# Fitting a minibinder to a Fido domain

The binder covers a mostly helical surface on a Fido domain-containing protein from Synergistales. Aromatic and aliphatic side chains form a hydrophobic patch there, accompanied by an arginine, a serine and glutamates.

Target sequence: MPLPSIEWLCEDEIWEAISSLKEQYENDPICIINFNPIGYILKLEDISYFFEDNILLLASVIIRSIIQGHPLQDGNKRLGMFLGTYFLEKNGILITATDEAFFETAMEMACGNMRVEQLYCWLQTVCSTEE

Starting minibinder, 78 residues: SPKNEMFASYLIQLANAAQAGDTARFKKIMAEAQSKDFSPGQQDDLVLIKFAYKAAVKAGKERADELADMIREMAKQQ

Modelled complex:
């Protein structure tokens, strides 16, 4: 059987994730202040051929783009963690780290202490393939 | 902008090195590019290109030529 193509995030899924955050965290200013990181994520599909479907690398870039690209006034760590997890799960990959470990990693990225390549290495240690 | 023109210049240098199969030159150019204050999206592009080159070296010259073309197209969009 040929391997399936990458299941990409579509714009509607990103808006739905933001809407869900707004419902869940009503007291936080969950609103878009910069579309550029979202636009970047949506363009990744155009170049995926060259990465041999490296799902973990693509997830790392998605997470970094949101957390450090700062598309929201608040909630960027939560959005990045959600979209990264959702993208991985769409593609048959589960994060096995605790929510606490993932949040600590997201904080390191938000502080500028973690490069995208380090996040990629971390994902390689905490992800497993669904069968 | 001058920063986007500089980024495009690095992309052309990376494409030329990839097409030539010159891994030492590719790595030198990449390290220099990554040391600059390019935008987060531009820095992500560099990381993606770095990993794509690793795959192209394994896959052979046809893949490296295709990668060089993709990188040159990215440079035009700067």
């Amino acid at each position: 059987m040929p391997l399936p193509s990458i299941e990409w995030l579509c714009e509607d899924e990103i808006w739905e994730a933001i809407s869900s955050l707004k419902e869940q965290y009503e007291n936080d200013p969950i609103c878009i202040i910069n579309f550029n990181p979202i636009g970047y994520i949506l363009k990744l599909e155009d170049i995926s051929y060259f990465f041999e479907d490296n799902i973990l690398l693509l997830a790392s870039v998605i997470i970094r783009s949101i957390i450090q690209g700062h598309p929201l006034q608040d909630g960027n760590k939560r959005l990045g963690m959600f979209l990264g997890t959702y993208f991985l799960e769409k593609n048959g990959i589960l994060i096995t780290a605790t929510d606490e470990a993932f949040f600590e990693t997201a904080m390191e990225m938000a502080c500028g202490n973690m490069r995208v390549e380090q996040l990629y290495c971390w994902l390689q240690t905490v992800c497993s393939t669904e069968e | 902008s001058p920063k986007n023109e500089m980024f495009a210049s690095y992309l052309i240098q990376l494409a030329n090195a990839a097409q030539a199969g010159d891994t030492a030159r590719f790595k030198k150019i990449m390290a220099e590019a990554q040391s600059k204050d390019f935008s987060p999206g531009q820095q992500d592009d560099l990381v993606l290109i770095k990993f794509a080159y690793k795959a192209a070296v394994k896959a052979g010259k046809e893949r490296a030529d295709e990668l060089a073309d993709m990188i040159r197209e990215m440079a035009k969009q700067q």

All structures and outcomes here are computed, so read every effect on binding as a prediction.

The binder's third helix lies against target Tyr40, Phe51, Leu57, Val61, Arg64 and Glu117, while its fourth meets target Ile47, Tyr49 and Phe50. Each variant edits the running best, initially the starting design. Residues below belong to the binder unless labelled as the target's.

## 1. L48W and R63S

Leu48 in helix 3 rests on target Phe51, Leu57 and Val61. Arg63 in helix 4 touches target Tyr49 and Phe50, hydrogen-bonding to the tyrosine. The edits seem to hurt predicted binding badly and are dropped. No reliable pose emerges. Tryptophan may be too bulky for the patch, and serine too short to reach the rings.

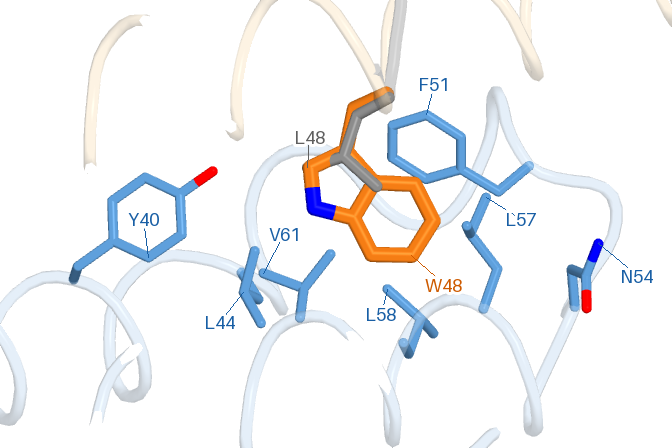
L48W overlaid on the earlier pose, with the old side chain gray, the new one orange and target residues, including Phe51, Leu57 and Val61, blue. Dashes in these pictures mark polar contacts in a single prediction; some don't hold up in repeat predictions, and the text doesn't count them.

## 2. G41I and M70I

Gly41 in helix 3 grazes target Tyr40 and Arg64, and Met70 in helix 4 leans on target Ile47 and Phe50. The edits make predicted binding much weaker, and neither stays. The binder sits differently, with neither isoleucine in lasting contact. Branched side chains may fit poorly at either site.

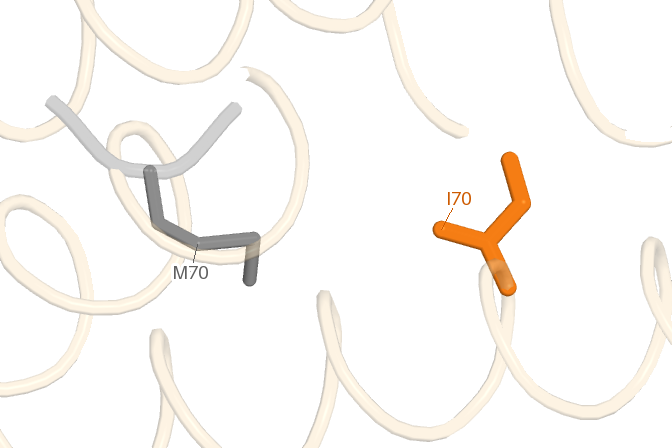
M70I, with the old binder overlaid on the new pose and no target residue near enough to draw.

## 3. N4D and P40I

Asn4 in helix 1 has no lasting target contact. Pro40 in helix 3 hydrogen-bonds through its backbone to target Arg64. Carrying these edits, the modelled complex appears more stable than the running best, so both stay. Ile40 lies against target Arg64, and new hydrogen bonds join Gln43 to that arginine and Asp44 to target Ser65. Asp4 remains unengaged, making Ile40 the likelier contributor, though the pairing leaves this open.

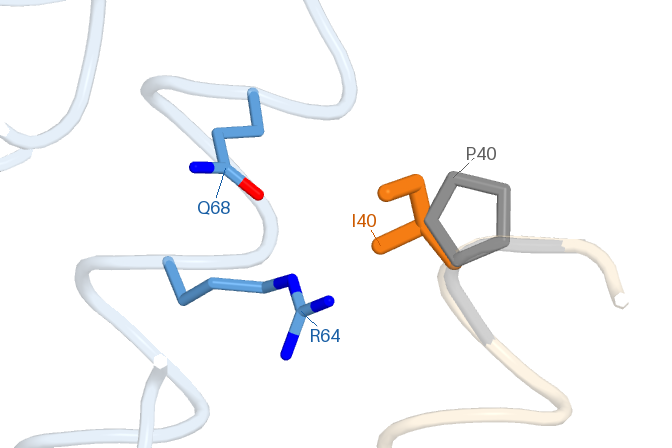
P40I beside target Arg64 and Gln68.

## 4. I40W and K50N

Ile40 contacts target Arg64, while Lys50 in helix 3 forms a salt bridge with target Glu117. These binder edits sharply weaken computed binding and are discarded. The binder's placement becomes uncertain, perhaps through the lost charge pair or tryptophan's bulk.

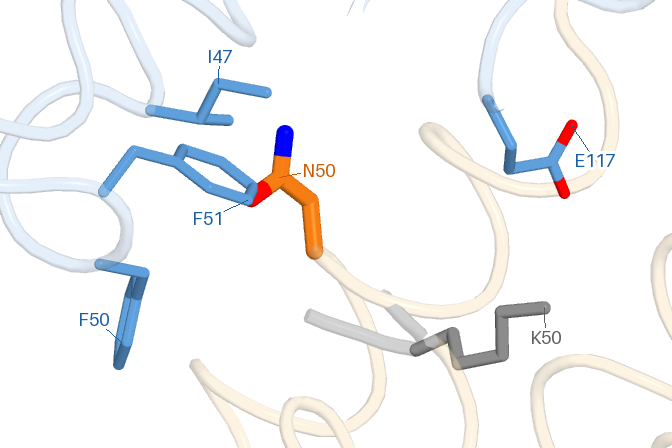
K50N overlaid on the earlier pose, with target Ile47, Phe50, Phe51 and Glu117.

## 5. L48D and I49A

Leu48 sits on the hydrophobic patch, and neighbouring Ile49 brushes target Phe51. The pair seems very harmful to predicted binding and is rejected. No dependable pose remains, plausibly because burying aspartate's charge among nonpolar side chains is costly.

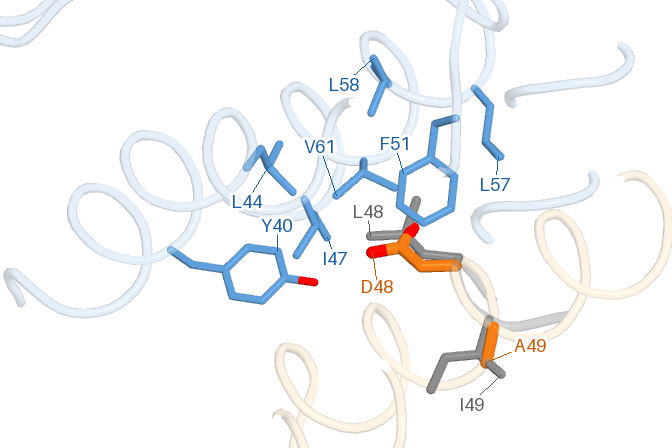
L48D and I49A overlaid on the earlier pose, near target Phe51, Leu57 and Val61.

## 6. I40L and D45N

Ile40 meets target Arg64, and Asp45 in helix 3 touches and hydrogen-bonds to target Tyr40. The edits make modelled binding far weaker, so neither is kept. With no trustworthy pose, the cause is unclear, but even these conservative swaps could remove a useful shape or charge.

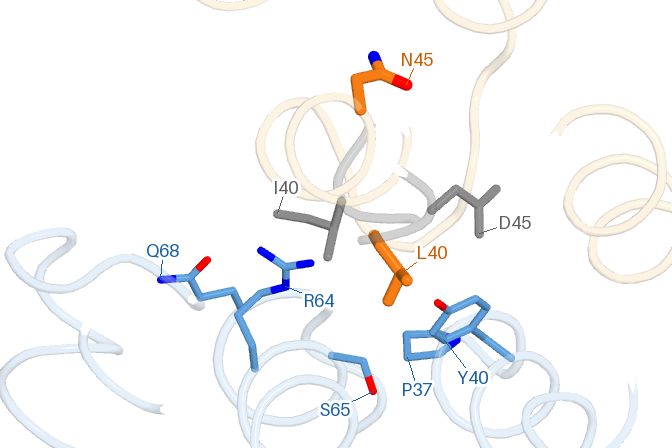
I40L and D45N with target Tyr40, Arg64 and Gln68.

## 7. D44A and E66V

Asp44 in helix 3 touches target Tyr40 and Val61, pairs with target Arg64 and hydrogen-bonds to target Ser65. Glu66 in helix 4 lies against target Tyr49 and Phe50, hydrogen-bonding to the former. With these edits, the computed complex appears far less stable than the running best, which stands.

Ala44 keeps only target Tyr40, and Val66 loses contact. Asp45, Val47 and Arg63 also lose interactions, although Ile40 gains target Ser65 and Gln68. That extra packing apparently cannot replace the polar links.

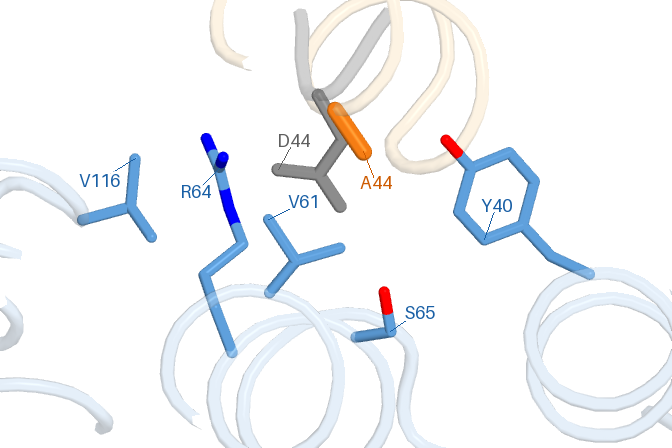
D44A among target Tyr40, Val61, Arg64 and Ser65.

## 8. Q43D and D44N

Gln43 hydrogen-bonds to target Arg64, the salt-bridge partner of Asp44. These binder edits strengthen predicted binding, and both are carried forward.

Asp43 takes over the salt bridge. Asn44 hydrogen-bonds to target Arg64 and Ser65 while still touching target Tyr40 and Val61. Ile40 reaches target Gln68, and Asp45 loses its backbone bond to target Tyr40. Moving the charge by one position may engage the arginine better while preserving the shape at 44.

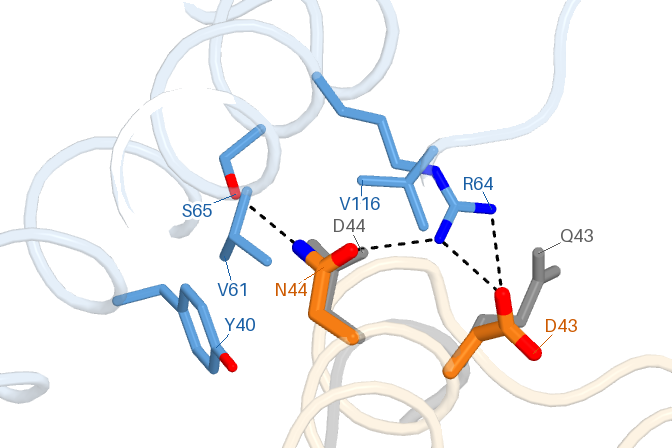
Q43D and D44N with target Tyr40, Val61, Arg64 and Ser65.

## 9. A52Y and L67W

Ala52 in helix 3 touches target Phe51, and Leu67 in helix 4 touches target Phe50. The edits seem to hurt predicted binding and are set aside. Tyr52 adds contacts with target Glu52, Asn54 and Leu57, including a hydrogen bond to the asparagine's backbone. Trp67 keeps target Phe50, but Glu66 loses it. The larger rings may disturb the fit despite touching more.

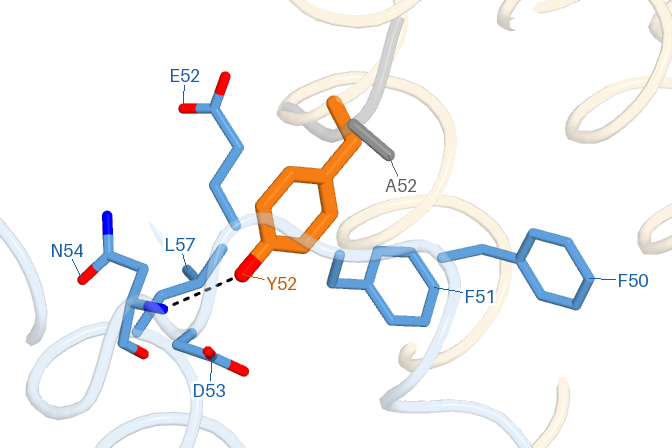
A52Y beside target Phe51, Glu52, Asn54 and Leu57.

## 10. M30I and S35K

Met30 and Ser35 lie in helix 2, without persistent target contacts. The edits make expected binding much weaker and are dropped. No convincing pose appears. Contacts do not explain this, though the binder's own fold might suffer.

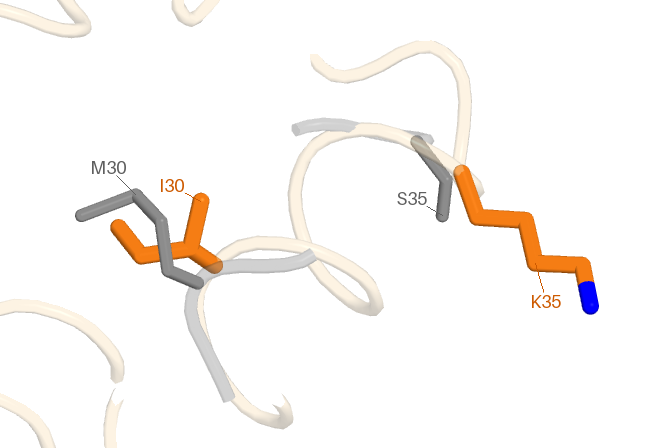
M30I and S35K overlaid on the earlier pose, with no target residue near enough to draw.

## 11. D45W and V47Y

Asp45 hydrogen-bonds to target Tyr40, and Val47 in helix 3 nestles against target Val116 and Glu117. Carrying both edits, the modelled complex appears far less stable than the running best, and they are discarded. The pose is unresolved, possibly because the large rings hold helix 3 off the surface.

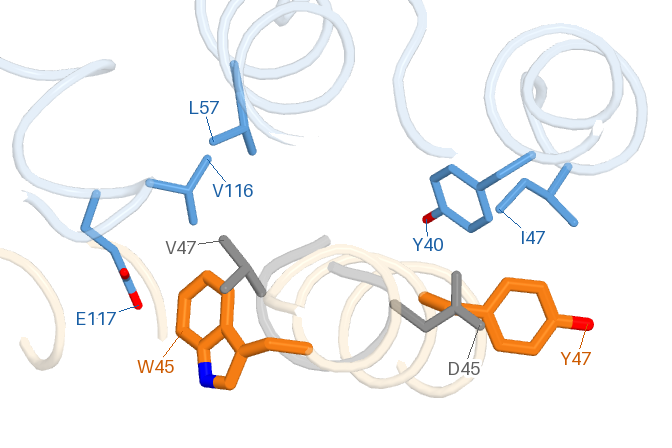
D45W and V47Y overlaid on the earlier pose, near target Tyr40, Val116 and Glu117.

## 12. D43W and R63F

Asp43 pairs with target Arg64, while Arg63 hydrogen-bonds to both the backbone and side chain of target Tyr49. These binder edits greatly weaken predicted binding, so neither stays. The binder has no clear placement, perhaps because the aromatic replacements cannot reproduce those polar links.

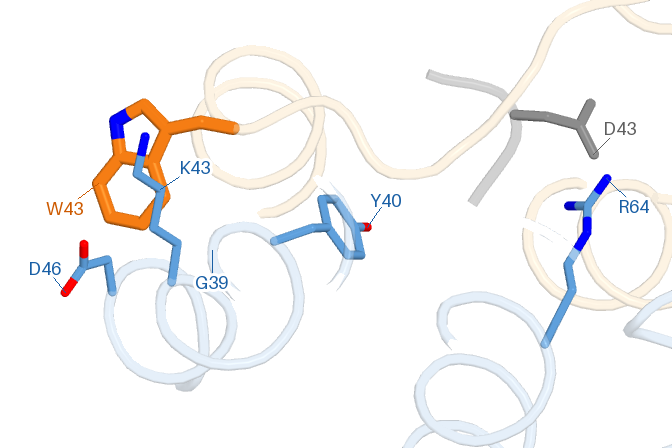
D43W overlaid on the earlier pose, near target Tyr40, Lys43 and Arg64.

## 13. R63Y and E66I

Arg63 and Glu66 both lie against target Tyr49 and Phe50 and hydrogen-bond to the tyrosine. The edits seem to damage computed binding severely and are rejected. No reliable pose results, suggesting that hydrophobic bulk is a poor substitute for these flexible polar side chains.

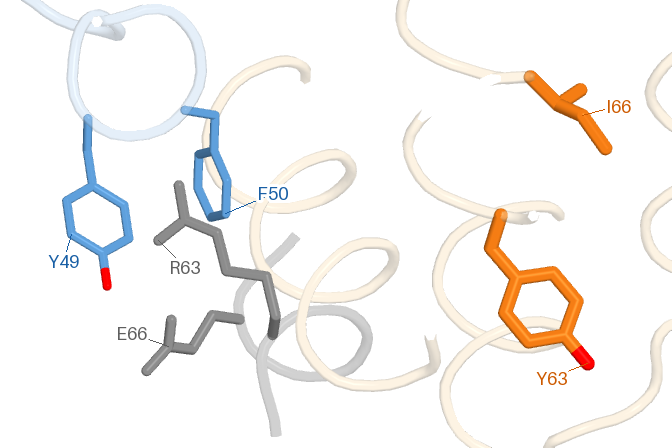
R63Y and E66I overlaid on the earlier pose, beside target Tyr49 and Phe50.

## 14. N44Y and A52M

Asn44 hydrogen-bonds to target Arg64 and Ser65, and Ala52 meets target Phe51. The edits make predicted binding far weaker and are not kept. The pose is uncertain. Tyrosine probably disrupts the compact polar network, and methionine may add crowding.

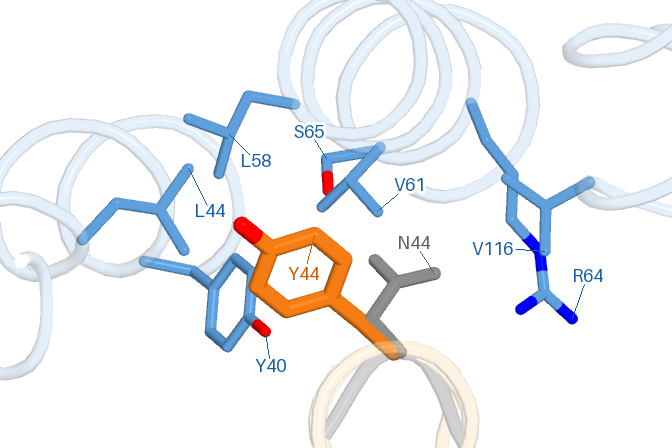
N44Y overlaid on the earlier pose, among target Tyr40, Val61, Arg64 and Ser65.

## 15. R63E and E66D

Arg63 and Glu66 supply helix 4's hydrogen bonds to target Tyr49. With these edits, the computed complex appears much less stable than the running best, which stands. No dependable pose is found. Polarity alone seems insufficient: both replacements are shorter, and two nearby acids may repel each other.

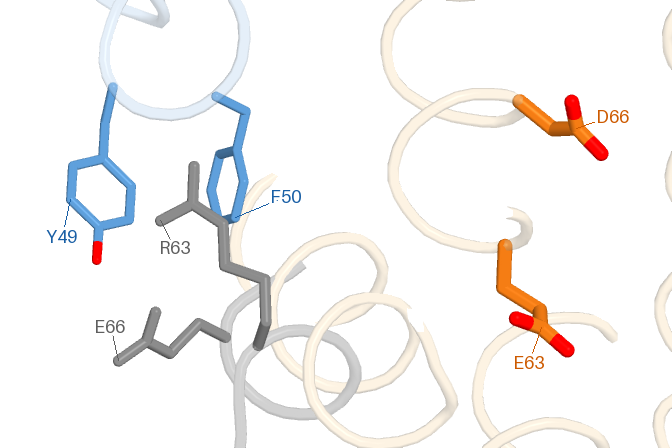
R63E and E66D overlaid on the earlier pose, beside target Tyr49 and Phe50.

## 16. A31D and G41P

Ala31 in helix 2 makes no lasting target contact, and Gly41 only skims target Tyr40. These binder edits strengthen modelled binding, and both are kept. Pro41 settles against target Tyr40, while Asp31 stays unengaged. Proline may also stiffen the start of helix 3, although the two edits' effects cannot be separated.

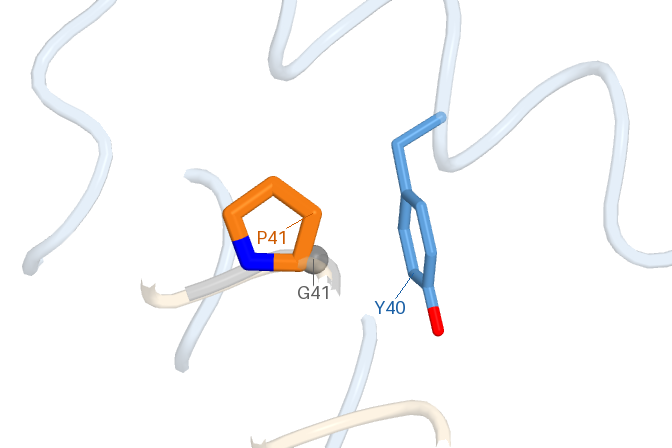
G41P beside target Tyr40.

## What this target wants

The overall best design carries N4D, A31D, P40I, G41P, Q43D and D44N, and is predicted to bind far better than the start. Its interface is modelled with confidence and includes a hydrogen bond from Gln34 to target Glu117.

Final sequence: SPKDEMFASYLIQLANAAQAGDTARFKKIMDEAQSKDFSIPQDNDLVLIKFAYKAAVKAGKERADELADMIREMAKQQ

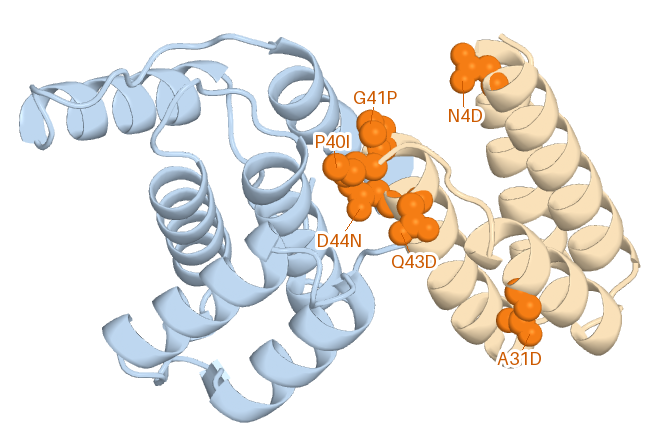
The whole final complex, with the target pale blue, the binder pale orange and side chains that differ from the start as orange spheres.

The predictions favor a close fit around target Arg64: isoleucine at binder position 40, an acid at 43 and a compact hydrogen-bonding residue at 44, with Pro41 and Asp45 facing target Tyr40. Further along helix 3, they favor keeping hydrophobic Val47, Leu48 and Phe51, a small residue at 52, and Lys50 opposite target Glu117. On helix 4, they favor long, polar Arg63 and Glu66 at target Tyr49, with nonpolar Leu67 and Met70 covering target Phe50.

Because the edits came in pairs, these single-position preferences are inferences. The predictions argue against adding large aromatics along the interface, putting charge at 48, or shortening or stripping the polar groups at 63 and 66. They also suggest care at 30 and 35, even though neither holds a steady contact with the target.